# Side-chain substitutions in a minibinder for excinuclease ABC subunit A

The target is annotated as excinuclease ABC subunit A from a Betaproteobacteria bacterium. The starting design is a helical minibinder of 76 residues.

Target sequence: MRSVALFCAALVCASPALAEDKLAKYPVDAALAKGQSYHSKLDPAIKLYFAGQPTPAAKTILPADSGHKRTNAFNKPEQEACDIAFLSAAISLQQYARRTGGNAVVNITSYFKTDRLESASEYLCAAGFLMTAVGLRGTVVTLGE

Starting design: NLQQLKQMKRMAQREYNELSEDLRQEEQNLQNLNAAEAEARPDAIEHIRAQQRLLQMVKDVIEILDILIRIEEALQ

Predicted structure:
């Protein structure tokens, strides 16, 4: 009886956790270089500066958040699916900057749920079973005068 | 095997639920666009339609997995 109870307790303690998305980091510059390759395109008039990059003097307007942008990962290399999600998030920030009267978004960081990446050179991507996801946050500004 | 199929279904269902919640928020944001934001409406609609197609794809995968799970259970 004691041996059975110990065996059951060990099985309960070793219960498998639910599968979670794989978190990956990919280069910002490589993704931005693809900004004209897809249906939705980056707007060259709205500049994007990641946290830690040199940023011109600017007047703050308001915070911006793309939300999680998701892309089909089926039959695609993971980096390609991540770059498409990243570009969707970046374009969302640009559209928000335009609507709110800004010409740039600065201090951009990436996130997925509670996981965050502050990097001048990489962004965070969640690679799930069927989808990738990227979230971007930053500050809408007016650069210069 | 059956355990793998069930795990794949759990992962797909989680992704469906997450995308569905994000999409609901984006649909509400579209409805809340004011007149000054009217130029953003066509792009927002196109994005929402693309996300609805992605949601349908995930739903289709779940339905296929359900069929495969039923077949595998019948073979045991």
């Amino acid at each position: 009886m004691r041996s059975v109870a110990l065996f059951c307790a060990a099985l309960v303690c070793a219960s498998p956790a639910l599968a979670e998305d794989k978190l990956a980091k990919y280069p910002v510059d490589a993704a931005l270089a693809k900004g004209q390759s897809y249906h939705s395109k980056l707007d060259p008039a709205i500049k994007l500066y990641f946290a830690g990059q040199p940023t011109p003097a600017a007047k703050t307007i308001l915070p911006a958040d793309s939300g999680h942008k998701r892309t089909n990962a089926f039959n695609k290399p993971e980096q390609e699916a991540c770059d498409i999600a990243f570009l969707s998030a970046a374009i969302s920030l640009q559209q928000y900057a335009r609507r709110t009267g800004g010409n740039a978004v600065v201090n951009i960081t990436s996130y997925f749920k509670t996981d965050r990446l502050e990097s001048a050179s990489e962004y965070l991507c969640a690679a799930g079973f069927l989808m990738t996801a990227v979230g971007l946050r930053g500050t809408v500004v007016t650069l210069g005068e | 095997n059956l355990q793998q199929l069930k795990q794949m279904k759990r992962m797909a269902q989680r992704e469906y639920n997450e995308l569905s919640e994000d999409l609901r928020q984006e649909e509400q944001n579209l409805q809340n666009l004011n007149a000054a934001e009217a130029e953003a409406r066509p792009d927002a609609i196109e994005h929402i339609r693309a996300q609805q197609r992605l949601l349908q794809m995930v739903k289709d995968v779940i339905e296929i997995l359900d069929i495969l799970i039923r077949i595998e259970e019948a073979l045991q």

All structures and binding outcomes here are computational estimates, and none has been measured.

The binder's first helix lies against a target loop, with Met8, Met11 and Ala12 on the target's Phe129. Binder Glu15 hydrogen-bonds to the backbone of target Phe129, Leu130 and Met131, while binder Glu18, Asp22 and Glu26 pair with basic side chains. From the second helix, Leu54, Val58 and Val61 rest against the patch around target Leu130 and Met131.

Each variant is compared with the parent sequence, the best design up to that point.

## Variant 1

What is the likely consequence of Arg14 to Asn, Glu15 to Asn and Ala40 to Glu for target engagement?

Result: Probably much weaker engagement. In the first helix, Arg14 gives up its salt bridge to target Asp21, and the shorter Asn15 loses the backbone hydrogen bonds, touching only target Met131. Glu40, in the second helix, gains a salt bridge to target Arg99, but the binder shifts position. The lost hydrogen bonds are a plausible cause, though no substitution is isolated.

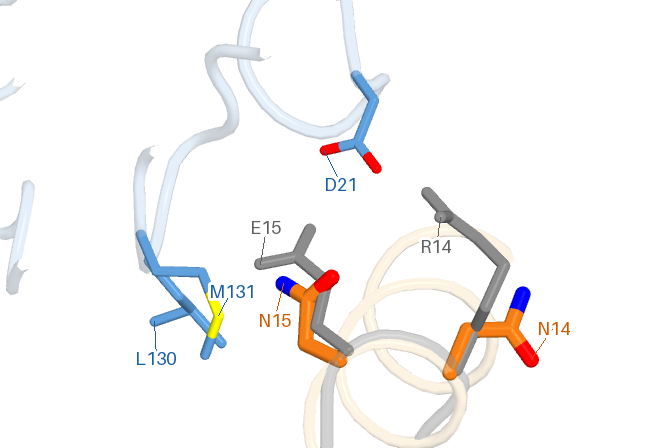
Glu15 to Asn and Arg14 to Asn near target Asp21, Leu130 and Met131, with the old binder laid onto the new pose (old side chains gray, new orange, target blue). Throughout, dashed lines are the polar contacts of just the one model drawn; some don't hold up in repeat predictions, and the text doesn't count them.

## Variant 2

Is the Asn29 to Asp variant predicted to improve on the parent sequence?

Result: No, the two are roughly equal in the model. Neither side chain at this first-helix position keeps a steady contact with the target, so the added charge has no evident partner.

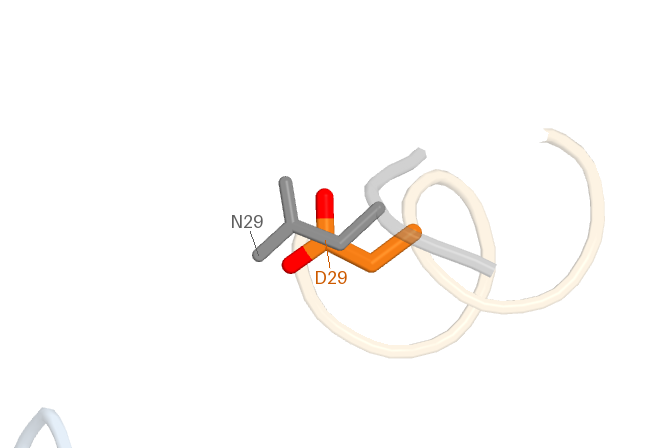
Asn29 to Asp, with no target residue close enough to draw.

## Variant 3

Do Ala12 to Phe, Glu46 to Leu and Gln51 to Asp leave the target bound more firmly?

Result: No, far less firmly, as modelled. Phe12 keeps alanine's contact with target Phe129 and also reaches target Leu11 and Leu130, but binder Met8 and Met11 come off Phe129. Leu46 cannot make glutamate's hydrogen bond to target His39, and position 51 only grazes target Arg70 either way. The bulky ring may disturb a close fit, although the blame could be shared.

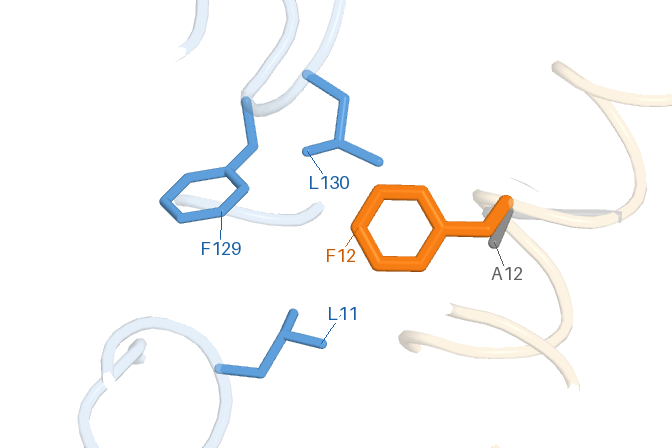
Ala12 to Phe among target Leu11, Phe129 and Leu130, with the old binder laid onto the new pose.

## Variant 4

Is Glu15 to Leu tolerated without loss of predicted affinity?

Result: No, much of the predicted affinity is lost, and the binder finds no reliable placement. Leucine might seem suited to the greasy target residues Phe129, Leu130 and Met131, but its side chain cannot hydrogen-bond to their backbone. This lone substitution suggests that the glutamate's polar tip anchors the loop.

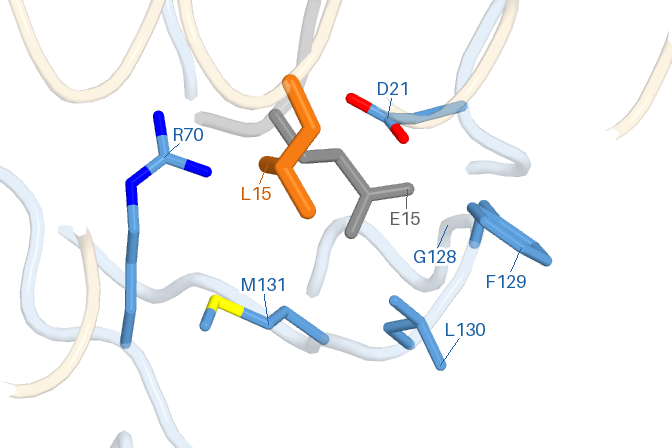
Glu15 to Leu beside target Asp21, Arg70 and Gly128 through Met131.

## Variant 5

Do Glu18 to Asp, Asp22 to Glu and Asp43 to Glu make this a weaker binder?

Result: No, it is predicted to be a stronger one, and it becomes the parent sequence. Each substitution keeps the charge and alters the reach. Asp18 retains the salt bridge to target Lys113 and lets go of target Arg70. The longer Glu22 still pairs with Arg70, and now also rests on target His68 and hydrogen-bonds to it.

In the second helix, Glu43 settles against target Gln95 and gains a salt bridge to target Arg99. Binder Arg14 and Glu26 lose their salt bridges. This comparison alone cannot divide the credit.

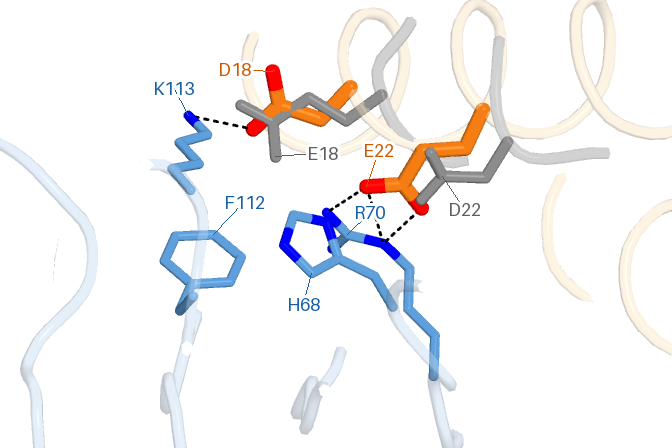
Glu18 to Asp and Asp22 to Glu near target His68, Arg70, Phe112 and Lys113.

## Variant 6

What does Asp60 to Thr do to target engagement?

Result: Engagement probably does not change. Position 60 of the second helix has no lasting target contact before or after, so removing its charge breaks nothing at the interface.

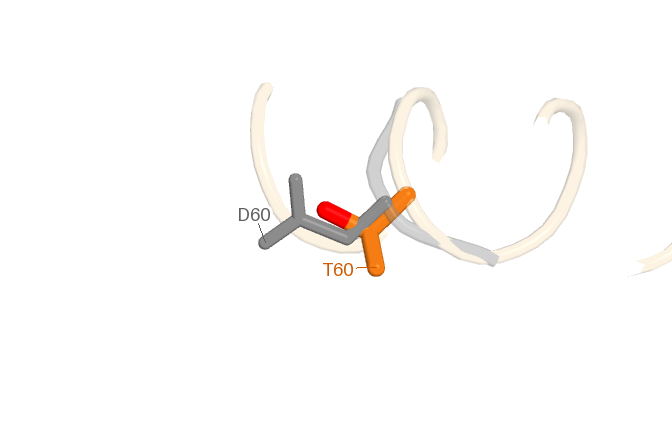
Asp60 to Thr, with no target residue near enough to show.

## Variant 7

Is a variant with Glu15 to Met, Glu22 to Pro and Gln51 to Met predicted to be an improvement?

Result: No, it is a large predicted step backward, with no dependable bound arrangement. Methionine cannot replace Glu15's hydrogen bonds to the target backbone. Proline removes the acid facing target His68 and Arg70 and may distort the first helix. Gln51 only skimmed the target, so the other substitutions are the likelier causes.

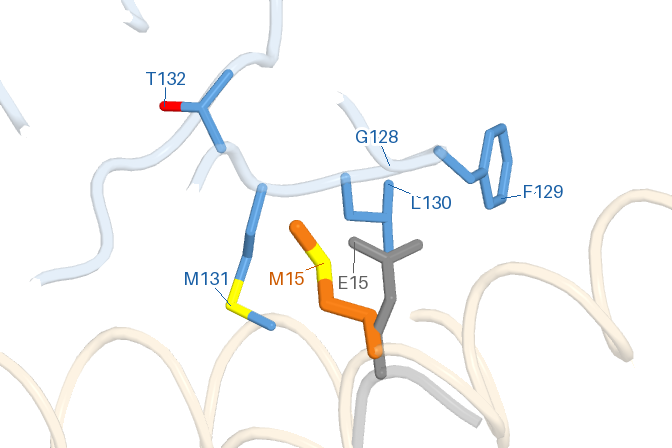
Glu15 to Met, laid onto the earlier pose, beside target Gly128 through Thr132.

## Variant 8

Is the target held more firmly after Glu39 to Ala, Ala40 to Ser and Glu43 to Arg?

Result: No, about as firmly, according to the prediction. These second-helix positions loosen their contact with target Arg99. Arg43 still lies against target Gln95 but forfeits the salt bridge. Elsewhere, binder Glu26 and His47 gain polar contacts with target Lys69. Either these compensate, or the Arg99 pairing contributes little.

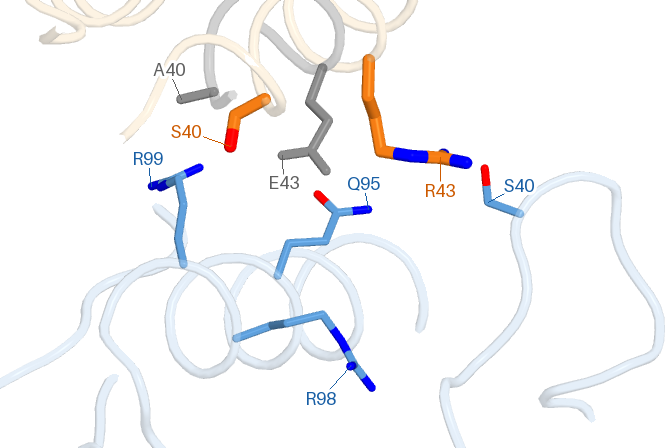
Glu43 to Arg and Ala40 to Ser near target Ser40, Gln95, Arg98 and Arg99.

## Variant 9

Can the binder take Glu46 to Gln without losing predicted affinity?

Result: Yes, predicted affinity is essentially unchanged. In this parent sequence, Glu46 only brushes target His39, and the neutral glutamine keeps no steady contact. There appears to be little to lose here.

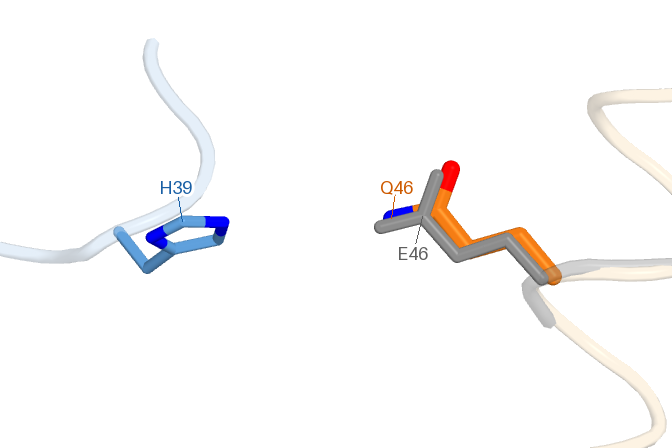
Glu46 to Gln beside target His39.

## Variant 10

Does Glu22 to Lys weaken binding?

Result: Yes, predicted binding is far weaker, and the model cannot place the binder with confidence. Glutamate paired with target Arg70 and hydrogen-bonded to target His68. Lysine brings a positive charge to this basic patch, presumably replacing attraction with repulsion.

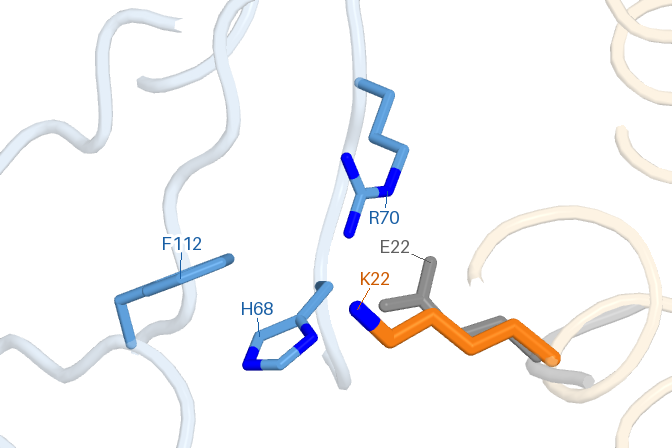
Glu22 to Lys, laid onto the earlier pose, near target His68, Arg70 and Phe112.

## Variant 11

How is His47 to Asp expected to affect target engagement?

Result: Probably no real change. Histidine in the second helix leans on target Lys69, and aspartate turns that contact into a salt bridge. Meanwhile binder Glu43 loses its bridge to target Arg99, so the gain and loss may cancel.

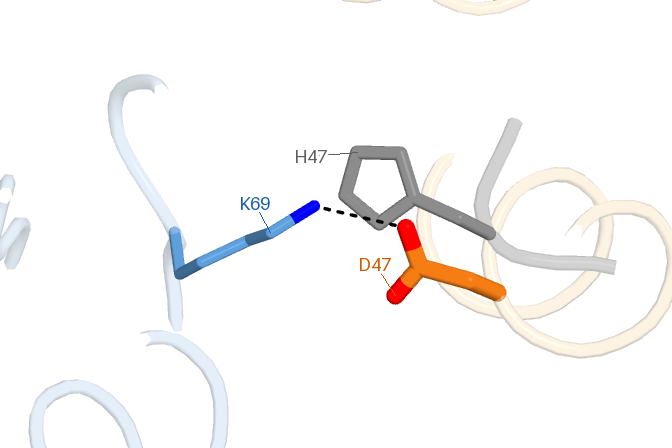
His47 to Asp beside target Lys69.

## Variant 12

Does the model rate Glu26 to Asn as an improvement on the parent sequence?

Result: Yes, it is a predicted improvement, and Asn26 is carried forward. Glu26, in the first helix, hardly touched target His68, and asparagine makes no steady contact. Binder His47 gains a hydrogen bond to target Lys69, while binder Leu19 and Leu54 lose contact with target Arg70 and Thr71, respectively. These mixed changes do not clearly explain the gain.

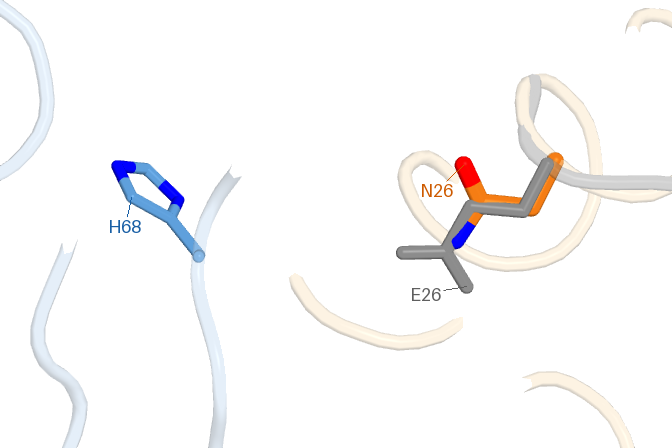
Glu26 to Asn near target His68.

## Variant 13

Does Glu22 to Gly leave the target more firmly bound?

Result: No, the modelled hold is much looser. Without a side chain, position 22 loses both target His68 and Arg70, and glycine may also destabilize the helix. Since no positive charge is added, repulsion is unlikely to be the whole story at this position.

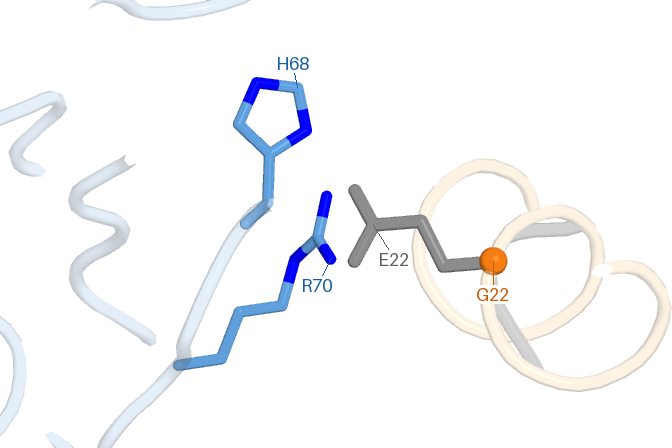
Glu22 to Gly near target His68 and Arg70.

## Variant 14

Is Glu22 to Asp tolerated without a drop in predicted affinity?

Result: No, predicted affinity falls, though less than with glycine. This return to the starting residue keeps the salt bridge to target Arg70 but no longer reaches target His68. Glutamate's extra methylene seems to let it serve both partners, which suggests that it contributed to the gain in variant 5.

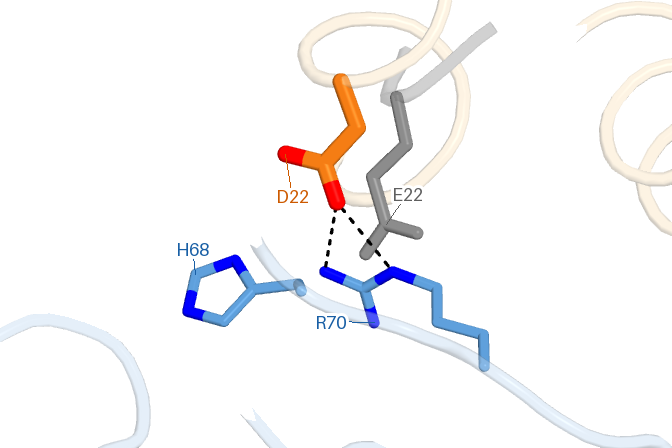
Glu22 to Asp near target His68 and Arg70.

## Variant 15

Does Met11 to Gly make this a weaker binder?

Result: No, predicted binding is about the same. Methionine lay against target Ala19 and Phe129, whereas glycine only grazes target Leu18 and Ala19. Binder Met8 picks up a contact with target Leu18, which may offset the loss.

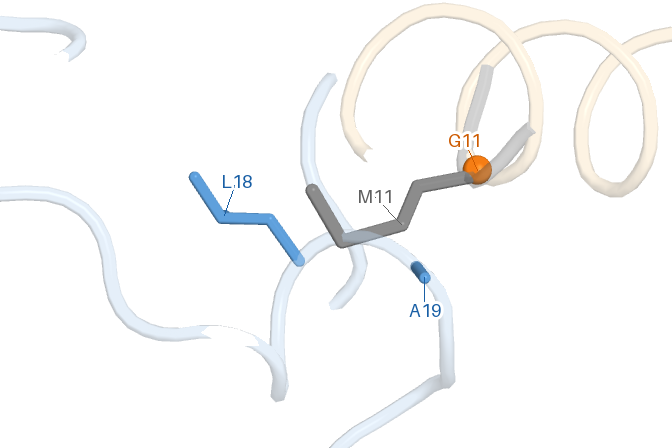
Met11 to Gly near target Leu18 and Ala19, with the old binder laid onto the new pose.

## Variant 16

What follows for target engagement from Leu19 to Val, Glu39 to Gln and His47 to Gln?

Result: Engagement probably stays level. Val19 remains on target Met131 and adds target Arg70, Gln39 stays against target Arg99, and Gln47 preserves the hydrogen bond to target Lys69. Binder Glu15, Leu54 and Val58 lose some contact with Met131, but each new side chain appears to cover its predecessor's role.

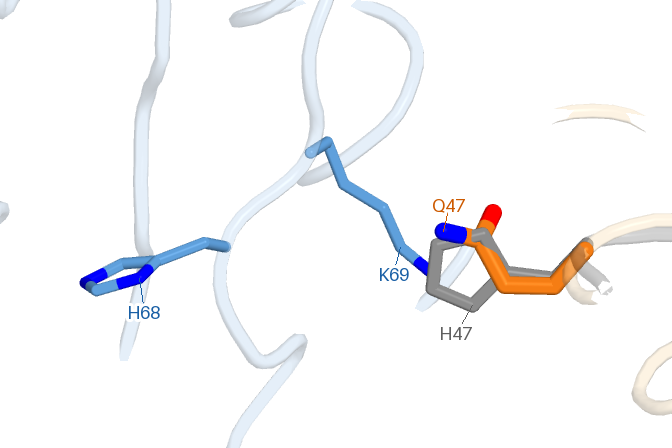
His47 to Gln near target His68 and Lys69.

## Variant 17

Is Met8 to Leu predicted to do better than the parent sequence?

Result: No, they come out roughly equal in the prediction. Both side chains rest on target Phe129, suggesting that either medium-sized hydrophobic residue suits this ring.

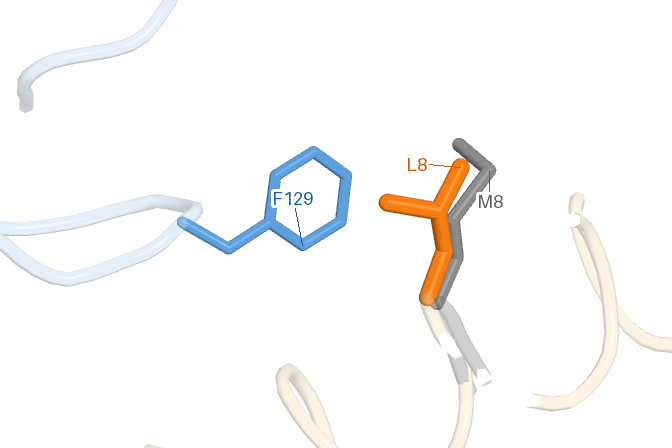
Met8 to Leu beside target Phe129.

## Variant 18

Do Glu22 to Ser, Ala40 to Ser and Glu43 to Asp give a firmer hold on the target?

Result: No, the computed hold is far weaker. Ser22 loses target His68 and only just reaches target Arg70. Ser40 stays against target Arg99, but the shorter Asp43 loses its salt bridge there. Changes at 40 and 43 were tolerated in variant 8, so position 22 is the likeliest cause, though it is not isolated here.

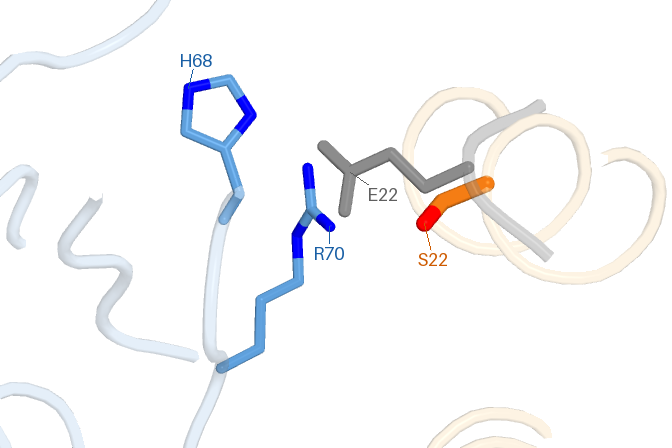
Glu22 to Ser near target His68 and Arg70.

## Variant 19

Are Arg14 to Pro, Asp18 to Asn and Leu19 to Arg tolerated without loss of predicted affinity?

Result: No, predicted affinity drops sharply, and no trustworthy pose emerges. Proline may disrupt the first helix just before Glu15, and Asn18 lacks the charge that paired with target Lys113. Arg19 replaces a hydrophobic contact on target Met131 with a positive charge near target Arg70. Any of these could be responsible.

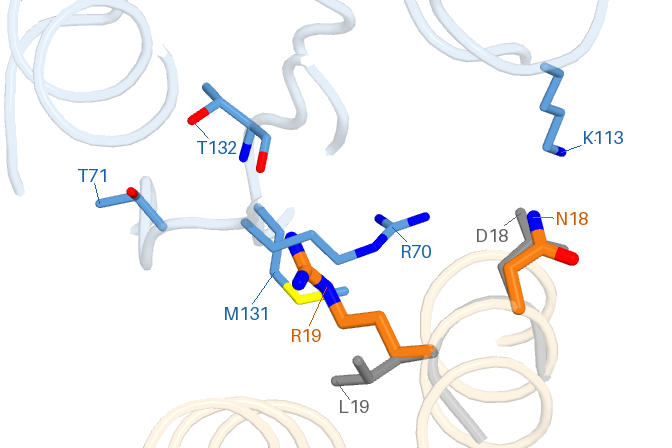
Leu19 to Arg and Asp18 to Asn, laid onto the earlier pose, near target Arg70, Thr71, Lys113, Met131 and Thr132.

## The final design

The best design is variant 12, which carries Glu18 to Asp, Asp22 to Glu, Glu26 to Asn and Asp43 to Glu. It is predicted to bind better than the starting design, and its interface is modelled with confidence.

Final sequence: NLQQLKQMKRMAQREYNDLSEELRQNEQNLQNLNAAEAEARPEAIEHIRAQQRLLQMVKDVIEILDILIRIEEALQ

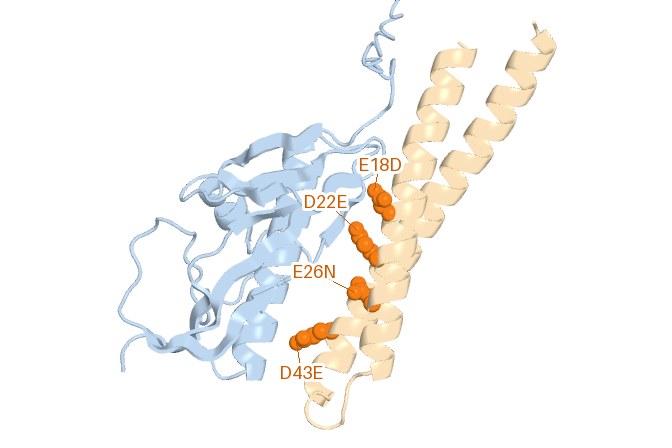
The whole final complex, with the target pale blue, the binder pale orange and the side chains that differ from the start as orange spheres.

## What this target wants from a binder

The predictions favor glutamate at binder positions 15 and 22. Glu15 hydrogen-bonds to the target backbone from Phe129 to Met131, and every variant replacing it fares much worse. Glu22 has both the charge for target Arg70 and the length for target His68, with aspartate a weaker second choice.

Around these, the favored design puts hydrophobic side chains at binder positions 8, 12, 19, 54, 58 and 61 against target Phe129, Leu130 and Met131, although the last three are never varied. Asp18 pairs with target Lys113, and Asn26 is preferred to glutamate for unclear reasons. Binder positions 11, 29, 39, 40, 43, 46, 47 and 60 accept at least some change.

The predictions argue against a hydrophobic residue at 15 and a basic or very small one at 22. Bulk at 12, arginine at 19 and proline in the first helix also look risky, though each appears only alongside other substitutions.